# Side-chain swaps in an antibody Fv directed at a rosid phosphatase-domain protein

A site that mixes aromatic rings with charged and amide groups poses a problem of balance. A binder gains by shielding the rings from water, but each polar group it covers along the way gives up water and needs a new hydrogen-bonding partner. The target here, a tyrosine-specific protein phosphatase domain-containing protein from rosids, presents such a surface to an antibody Fv.

Target sequence, possibly a single domain of the protein: MSCFSGMNYTLITDNLIVGSQPQKPEDIDHLKQEEKVAYILNLQQDNDIEYWGIDLQPIIKRCRQLGIHHMRTPARDFDPDSLRNILPKAVSSLEWAIAEGKGRVYVHCTAGLGRAPAVAIAYMFWFCGMNVSILHCIIHFL

Starting Fv: VH: QVQLQESGPGLVAPSQSLSITCTVSGFSLTSNSVNWVRQPPGKGLEWLGMISLKGSTEYNSALKSRLSISKDNSKSQVFLKMNSLHTDDTARYYCARVNNLRWGYWGQGTTLTVSS VL: DIVLTQSPASLSASVGETVTITCRASGNLNGLVAWYQQKQGKSPQLLVYYVSNLGDGVPSRFSGSGSGTQYSLKINSLQPDDFGSYYCQHANPYYTTFGGGTKLEIK

Folding the sequences together gives this model.
Amino acid sequence: MSCFSGMNYTLITDNLIVGSQPQKPEDIDHLKQEEKVAYILNLQQDNDIEYWGIDLQPIIKRCRQLGIHHMRTPARDFDPDSLRNILPKAVSSLEWAIAEGKGRVYVHCTAGLGRAPAVAIAYMFWFCGMNVSILHCIIHFL
Amino acid sequence: QVQLQESGPGLVAPSQSLSITCTVSGFSLTSNSVNWVRQPPGKGLEWLGMISLKGSTEYNSALKSRLSISKDNSKSQVFLKMNSLHTDDTARYYCARVNNLRWGYWGQGTTLTVSS
Amino acid sequence: DIVLTQSPASLSASVGETVTITCRASGNLNGLVAWYQQKQGKSPQLLVYYVSNLGDGVPSRFSGSGSGTQYSLKINSLQPDDFGSYYCQHANPYYTTFGGGTKLEIK
Repeated sequence: MSCFSGMNYTLITDNLIVGSQPQKPEDIDHLKQEEKVAYILNLQQDNDIEYWGIDLQPIIKRCRQLGIHHMRTPARDFDPDSLRNILPKAVSSLEWAIAEGKGRVYVHCTAGLGRAPAVAIAYMFWFCGMNVSILHCIIHFL
Repeated sequence: QVQLQESGPGLVAPSQSLSITCTVSGFSLTSNSVNWVRQPPGKGLEWLGMISLKGSTEYNSALKSRLSISKDNSKSQVFLKMNSLHTDDTARYYCARVNNLRWGYWGQGTTLTVSS
Repeated sequence: DIVLTQSPASLSASVGETVTITCRASGNLNGLVAWYQQKQGKSPQLLVYYVSNLGDGVPSRFSGSGSGTQYSLKINSLQPDDFGSYYCQHANPYYTTFGGGTKLEIK
């Protein structure tokens, strides 16, 4: 639902946001200040970031400066097997960050409409006991 | 100011090779990827391939055996080569920059005619 | 590879009308969809990226929507400058494909 400088994202639960890739360090300032993000889970591979011309190093530096924990669990886009292989690590990282409770978790891929919603669905199914049909509707409500 | 400009031979005989240069300004090839697209007269857009900021390439699978993309970062130039030309390769050829998740800048294109 | 099918292939409309162009994909695009306008003799120009984000300087009468395998570009209150060709695009780090195009002409 929310948009900032081409970054699209939606609050899924009180503690969980799903969205598109931050493009520049100022996007990190926004996530910290306006959305109280303390953790980022990035599902992109290096070639996603390189292809789209995003410089990840200033983004990671800004995360460090603001006390945001930047985590990566790369999965190949458009590859269900790749996503399934990283799901245990991604969902475990997400559960750890939410349980630590220092702020919200921002889970993202490139557009925020593929890999990141899938991880959020898997997390809520496994740890929150939610019906998959309801979860799918919530994520598509964008 | 971001600009891309294609330059090529204009007219080439069948079975010969094409070489087109994309000269860029206002940005660095070490921070941006570049894509090649062609458009036959009166027809739609066809992606040819790309070169990433680190030099990795990808190609249209139907044309891969005939295509080569390379670049010279210091000269701000990207090169498209195509071998074994056919009359079907007659088209306007474009280069385009991808940056910050979008294809926001395209060259004006250069026309190639393949004719005997 | 994913195939994009645009419809209609051509469309006649009057200034002030609202039109919708669709792009159907042979597989899920995960929202990696853009739309371009191309006027005769000119390069394509970005209208919409990531389904619904407007490119720089694009008027708000343009809007994109869709998910999964079906996407649309809507043009409200057509202006004379809006006539030309429109293309949908799917792009990812491994390949790019374009729809066949839609020619929008003055009625």

Binder residues are marked HC for the heavy chain or LC for the light chain, and unmarked residues belong to the target. Numbering runs sequentially along each chain and follows no antibody scheme. All structures and binding outcomes are computational estimates, and none has been measured.

In the starting model, both chains converge on a helical stretch bearing N47, D48, E50, Y51 and W52. The heavy chain also reaches Q21 and Q23, while the light chain covers loops that include R76, D77, F78, T110 and A111. Each variant is built on, and compared with, the best design so far, called the reference.

(1) LC L29F/Y50W is predicted to destabilize the complex severely. In the reference, LC L29 in CDR-L1 only grazes F78, and LC Y50 in CDR-L2 lies against T110 and A111. The variant cannot be placed reliably on the target, so its contacts are unknown. Both swaps add bulk and may crowd their surroundings, but neither can be blamed individually. The starting design remains the reference.

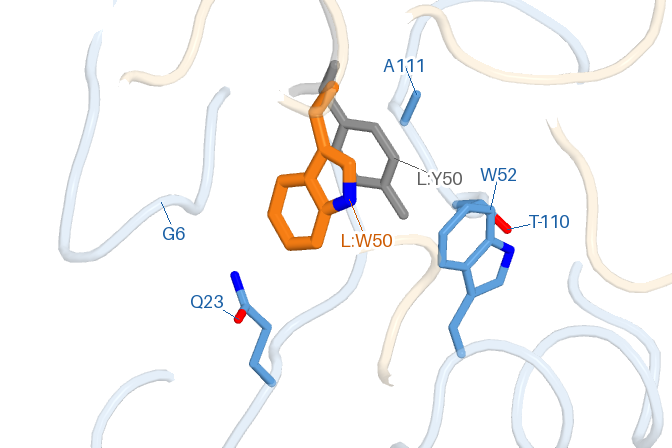
LC Y50W, with the variant laid onto the reference pose, showing the old side chain in gray, the new one in orange and target residues G6, Q23, W52, T110 and A111 in blue. Only one of the repeated predictions is pictured each time, with dashes for its possible hydrogen bonds; some don't hold up in repeat predictions, and the text doesn't count them.

(2) HC L101I with LC Y95A ranks worse in the prediction and is not kept. HC L101 in CDR-H3 rests against Q21, Q23, W52 and I54, and its backbone hydrogen-bonds to that of W52. LC Y95 in CDR-L3 has no steady contact with the target. No dependable binding geometry emerges for the variant. Isoleucine, which branches close to the backbone, may distort its loop, or the lost tyrosine may have supported the Fv internally.

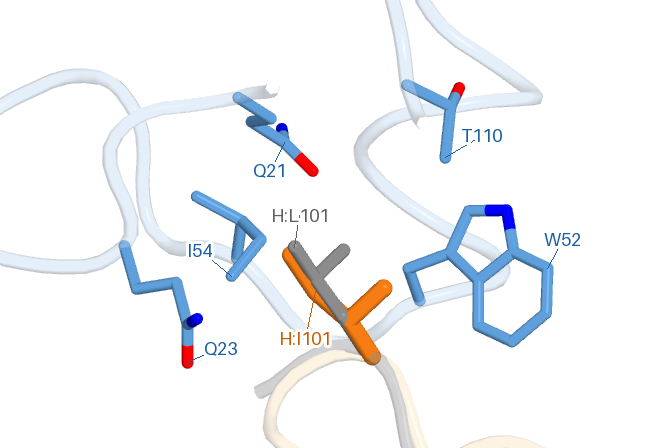
HC L101I among target residues Q21, Q23, W52, I54 and T110.

(3) LC A91S is predicted to stabilize the complex. The alanine, in CDR-L3, touches W52, and serine keeps that contact while adding a hydrogen bond to Y51. The surroundings of Y51 change as well: it loses its bond to LC T96, gains one to HC N35, and comes into contact with HC S33 and HC V98. The small hydroxyl plausibly helps seat this tyrosine between the two chains. The variant becomes the reference.

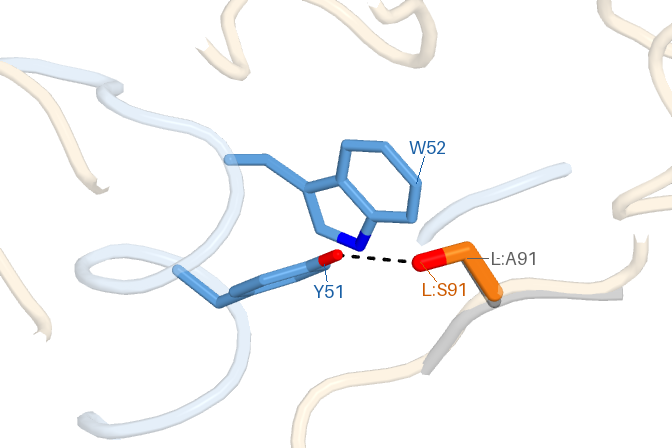
LC A91S beside target residues Y51 and W52.

(4) LC N28W leaves predicted affinity essentially unchanged. The asparagine in CDR-L1 makes only glancing contact with F78, and the much larger tryptophan does no more. A hydrophobic ring seems to offer little at a position so peripheral to the interface, and the swap is not carried forward.

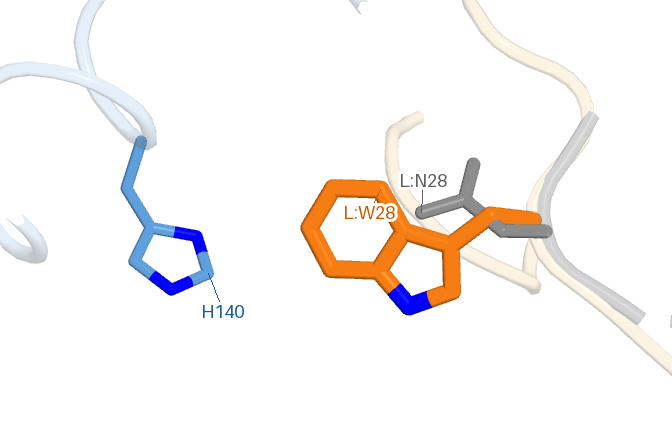
LC N28W shown with target residue H140.

(5) With HC S33D, predicted affinity falls sharply, and the reference stands. The serine, in CDR-H1, hydrogen-bonds to the backbone of E50 and Y51 and lies against Y51. The aspartate variant yields no trustworthy pose. A likely reason is that a larger, negatively charged group is poorly accommodated beside backbone carbonyls and the acidic E50.

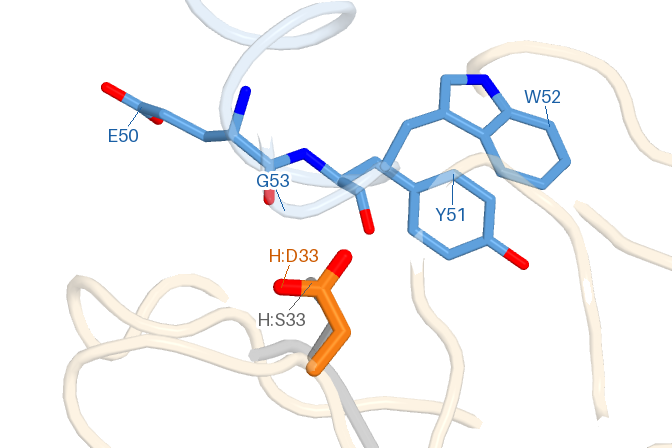
HC S33D, with the variant laid onto the reference pose, near target residues E50, Y51, W52 and G53.

(6) LC L32K is predicted to be highly damaging and is discarded. The leucine in CDR-L1 sits against F78 and T110, whereas the placement of the lysine variant is too uncertain to assign contacts. Lysine would bring a charge into a largely nonpolar contact, where the cost of stripping away its water is probably not repaid.

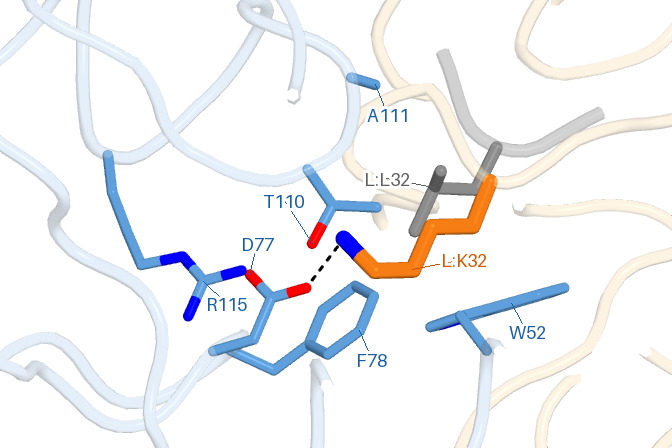
LC L32K among target residues W52, D77, F78, T110, A111 and R115.

(7) HC S56R/N99H comes out ahead in the prediction. HC S56 in CDR-H2 has no stable target partner, but the longer arginine reaches N47, lying against it and forming a hydrogen bond. In CDR-H3, the histidine only skims W52 and G53, as the asparagine does, while neighbouring HC N100 gains a backbone hydrogen bond with G53. The arginine offers the more visible explanation, although this variant cannot separate the two effects. Both swaps enter the reference.

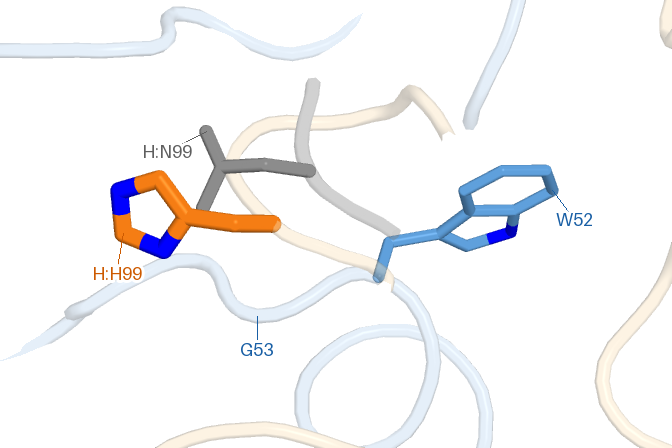
HC N99H beside target residues W52 and G53.

(8) LC N92T is predicted to be tolerated, without a clear gain. Asparagine and threonine at this CDR-L3 position both lean on F78, which suggests that the contact needs a side chain of modest size and does not depend on the amide. The reference keeps its asparagine.

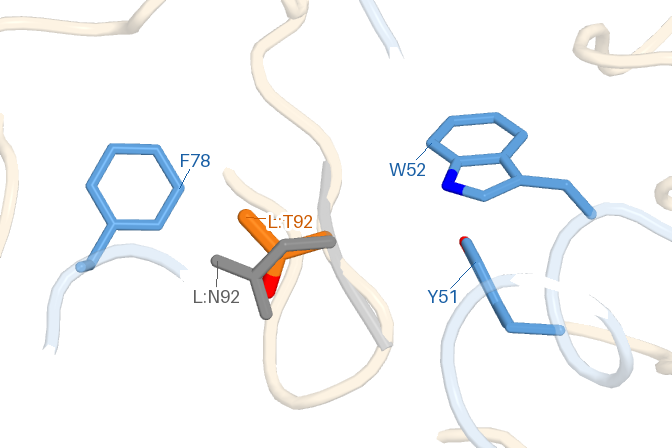
LC N92T with target residues Y51, W52 and F78.

(9) HC L101S is predicted to be advantageous. Serine gives up the leucine's packing against Q21, Q23, W52 and I54, but retains the backbone bond with W52 and adds a hydrogen bond to Q23. The backbone of HC N100 exchanges its bond with G53 for one to Q23, LC L32 gains contact with W52, and LC N53 loses its packing against G6. This partly polar patch appears better served by a small hydrogen-bonding group than by hydrocarbon bulk. The variant is the new reference.

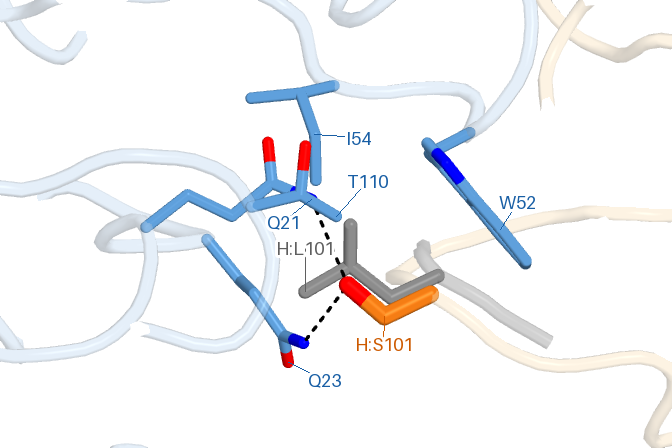
HC L101S among target residues Q21, Q23, W52, I54 and T110.

(10) LC G31A/Y94H comes out behind in the prediction and is dropped. Alanine in CDR-L1 settles against L113, which the glycine hardly reaches. In CDR-L3, histidine preserves the tyrosine's packing and hydrogen bond with R76 but lacks its bond to Q45. Contacts of LC L32 with W52 and of LC Y50 with S20 also disappear. The shorter ring may fail to span Q45 and R76, or the added methyl may shift the light chain.

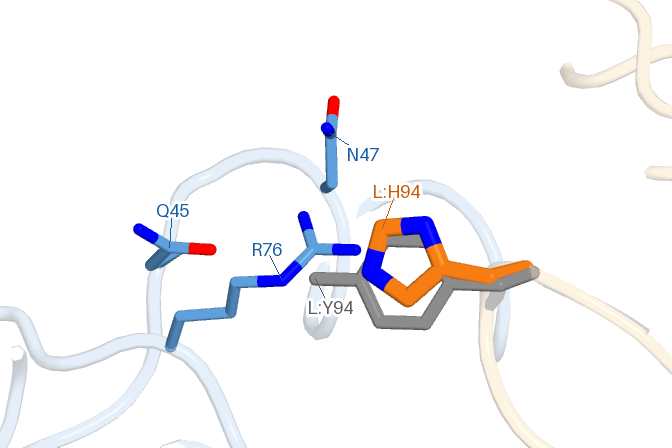
LC Y94H beside target residues Q45, N47 and R76.

(11) HC S33G ranks about level with the reference in the prediction and is not adopted. Glycine loses the serine's hydrogen bonds to the E50 and Y51 backbone and makes no steady contact of its own. The packing of HC R56 on N47 and of LC L32 on W52 also lapses, as does a bond that HC H99 now makes to the G53 backbone. The contacts do not explain why these losses cost so little. The result does suggest that aspartate is harmful here through its charge or size, since the hydroxyl is dispensable.

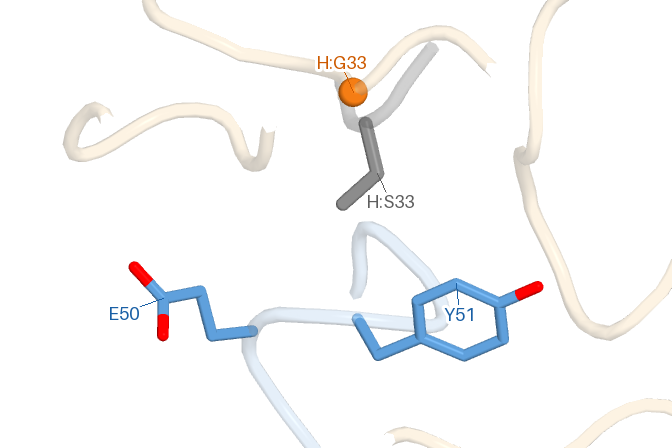
HC S33G next to target residues E50 and Y51.

(12) LC G31L/L32Q ranks far worse in the prediction, leaving the reference in place. The new leucine meets L113, but the glutamine only brushes W52, F78 and T110, against which LC L32 packs. Hydrogen bonds from HC N35 to Y51, HC N100 to Q23 and LC N30 to D77 are lost too. Together with the lysine variant, this points to a need for nonpolar packing at LC position 32, although replacing the adjacent glycine may also contribute.

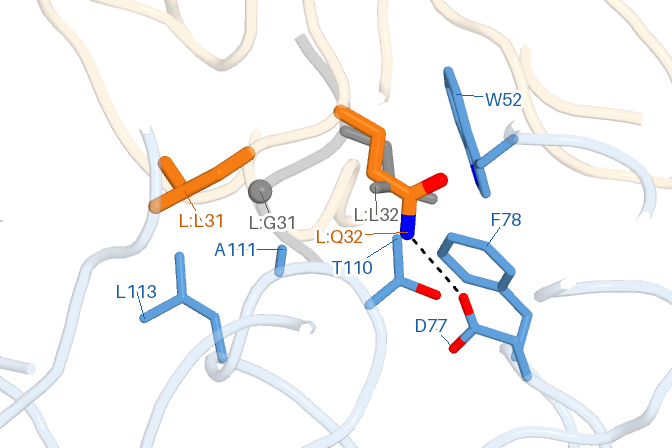
LC G31L/L32Q among target residues W52, D77, F78, T110, A111 and L113.

(13) HC S33D, now made in the current reference, is again predicted to destabilize the complex greatly and is rejected. The serine still engages the backbone of E50 and Y51, and the variant again has no well-defined position on the target. The swaps acquired in the meantime do not appear to relieve the presumed conflict with a carboxylate.

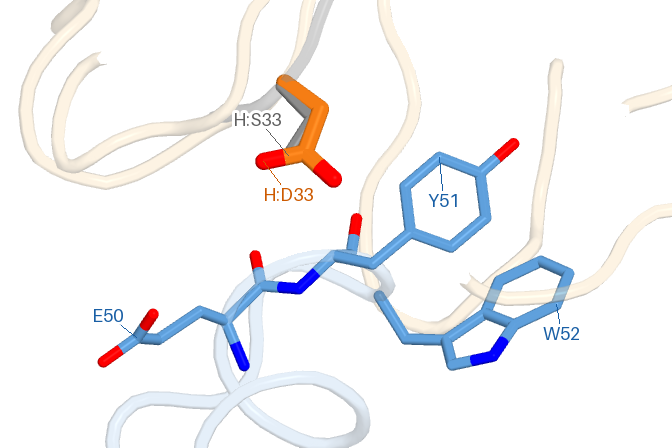
HC S33D, with the variant superimposed on the reference pose, near target residues E50, Y51 and W52.

(14) LC P93T makes little difference to predicted affinity. Like the proline in CDR-L3, threonine lies against N47, D48 and Y51, and it adds a hydrogen bond to the N47 backbone. In CDR-H3, however, the bonds from HC H99 to G53, HC N100 to Q23 and HC S101 to W52 are lost. The local gain may be offset by these more distant losses, and the proline stays.

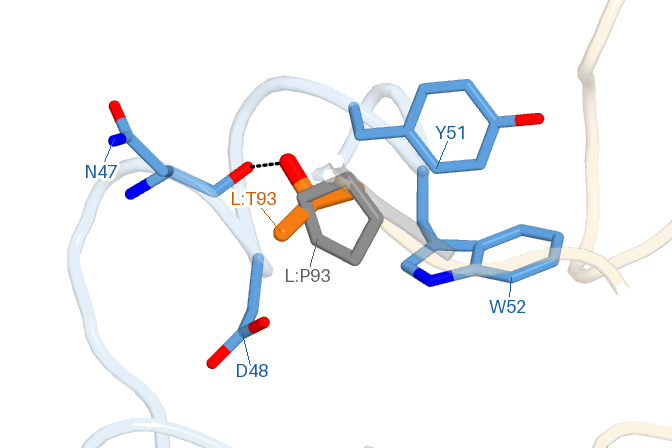
LC P93T with target residues N47, D48, Y51 and W52.

(15) HC L53P is predicted to be neutral. Proline keeps the leucine's contact with E50, while the CDR-H2 interactions around it rearrange. HC S52 and the backbone of HC K54 gain hydrogen bonds to E50, but the HC K54 salt bridge disappears, along with bonds from HC S33 to the E50 backbone and HC R56 to N47. The glutamate can apparently be held in different ways to similar effect. The reference is unchanged.

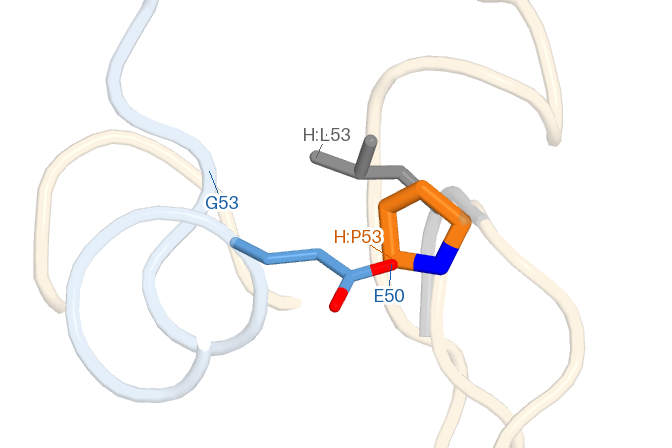
HC L53P beside target residues E50 and G53.

(16) HC H99G is predicted to be tolerated, ranking about the same, and is not retained. Glycine loses the histidine's bond to the G53 backbone and scarcely meets W52 or G53. LC Y50 gains contact with W52 and LC N53 with G6, while HC S33 loses its bonds to the target backbone and HC R56 its packing on N47. Histidine thus seems dispensable in this background, which hints, without proving, that arginine drives the gain in variant 7.

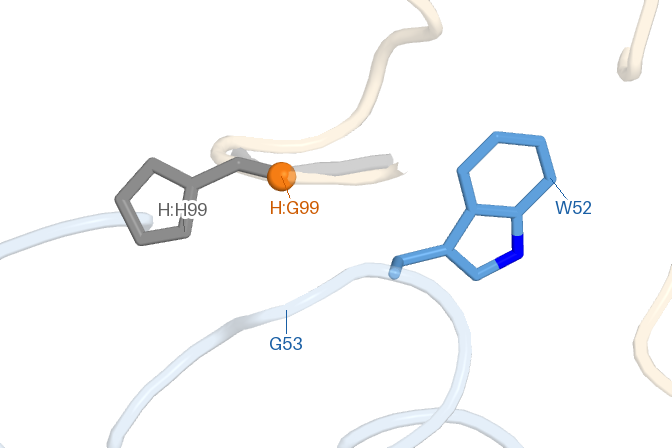
HC H99G next to target residues W52 and G53.

The best design overall is variant 9, which carries HC S56R/N99H/L101S and LC A91S. It ranks far better than the starting Fv in the prediction, and its interface is modelled with confidence.

Final Fv: VH: QVQLQESGPGLVAPSQSLSITCTVSGFSLTSNSVNWVRQPPGKGLEWLGMISLKGRTEYNSALKSRLSISKDNSKSQVFLKMNSLHTDDTARYYCARVHNSRWGYWGQGTTLTVSS VL: DIVLTQSPASLSASVGETVTITCRASGNLNGLVAWYQQKQGKSPQLLVYYVSNLGDGVPSRFSGSGSGTQYSLKINSLQPDDFGSYYCQHSNPYYTTFGGGTKLEIK

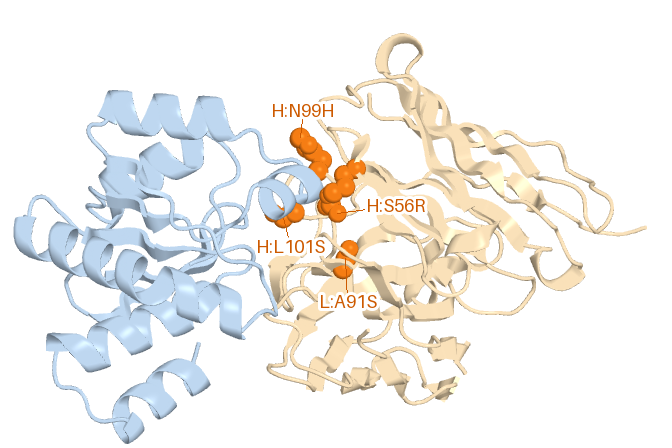
The whole final complex, with the target in pale blue, the binder in pale orange and the side chains that differ from the start as orange spheres.

The predictions favor a binder that encloses Y51, W52 and F78 while pairing the polar groups on and around them. Serine at LC position 91 suits the Y51 and W52 pair, supported by hydrogen bonds to Y51 from HC N35 and HC W103 and by packing from HC M50 and HC V98. LC position 32 favors a nonpolar side chain such as leucine against W52, F78 and T110, whereas HC position 101 favors a small polar one that can bond to Q23. Arginine at HC position 56, reaching N47, and tyrosine at LC position 94, spanning Q45 and R76, are reasonable choices, although neither is tested alone.

The clearest things to avoid are aspartate at HC position 33, where small uncharged residues fit, and a charged or probably any strongly polar residue at LC position 32. Added bulk at LC positions 29, 31 and 50 is suspect, but only on the evidence of paired swaps. LC positions 28, 92 and 93 and HC positions 53 and 99 accept the replacements tried singly, with no clear change in predicted affinity.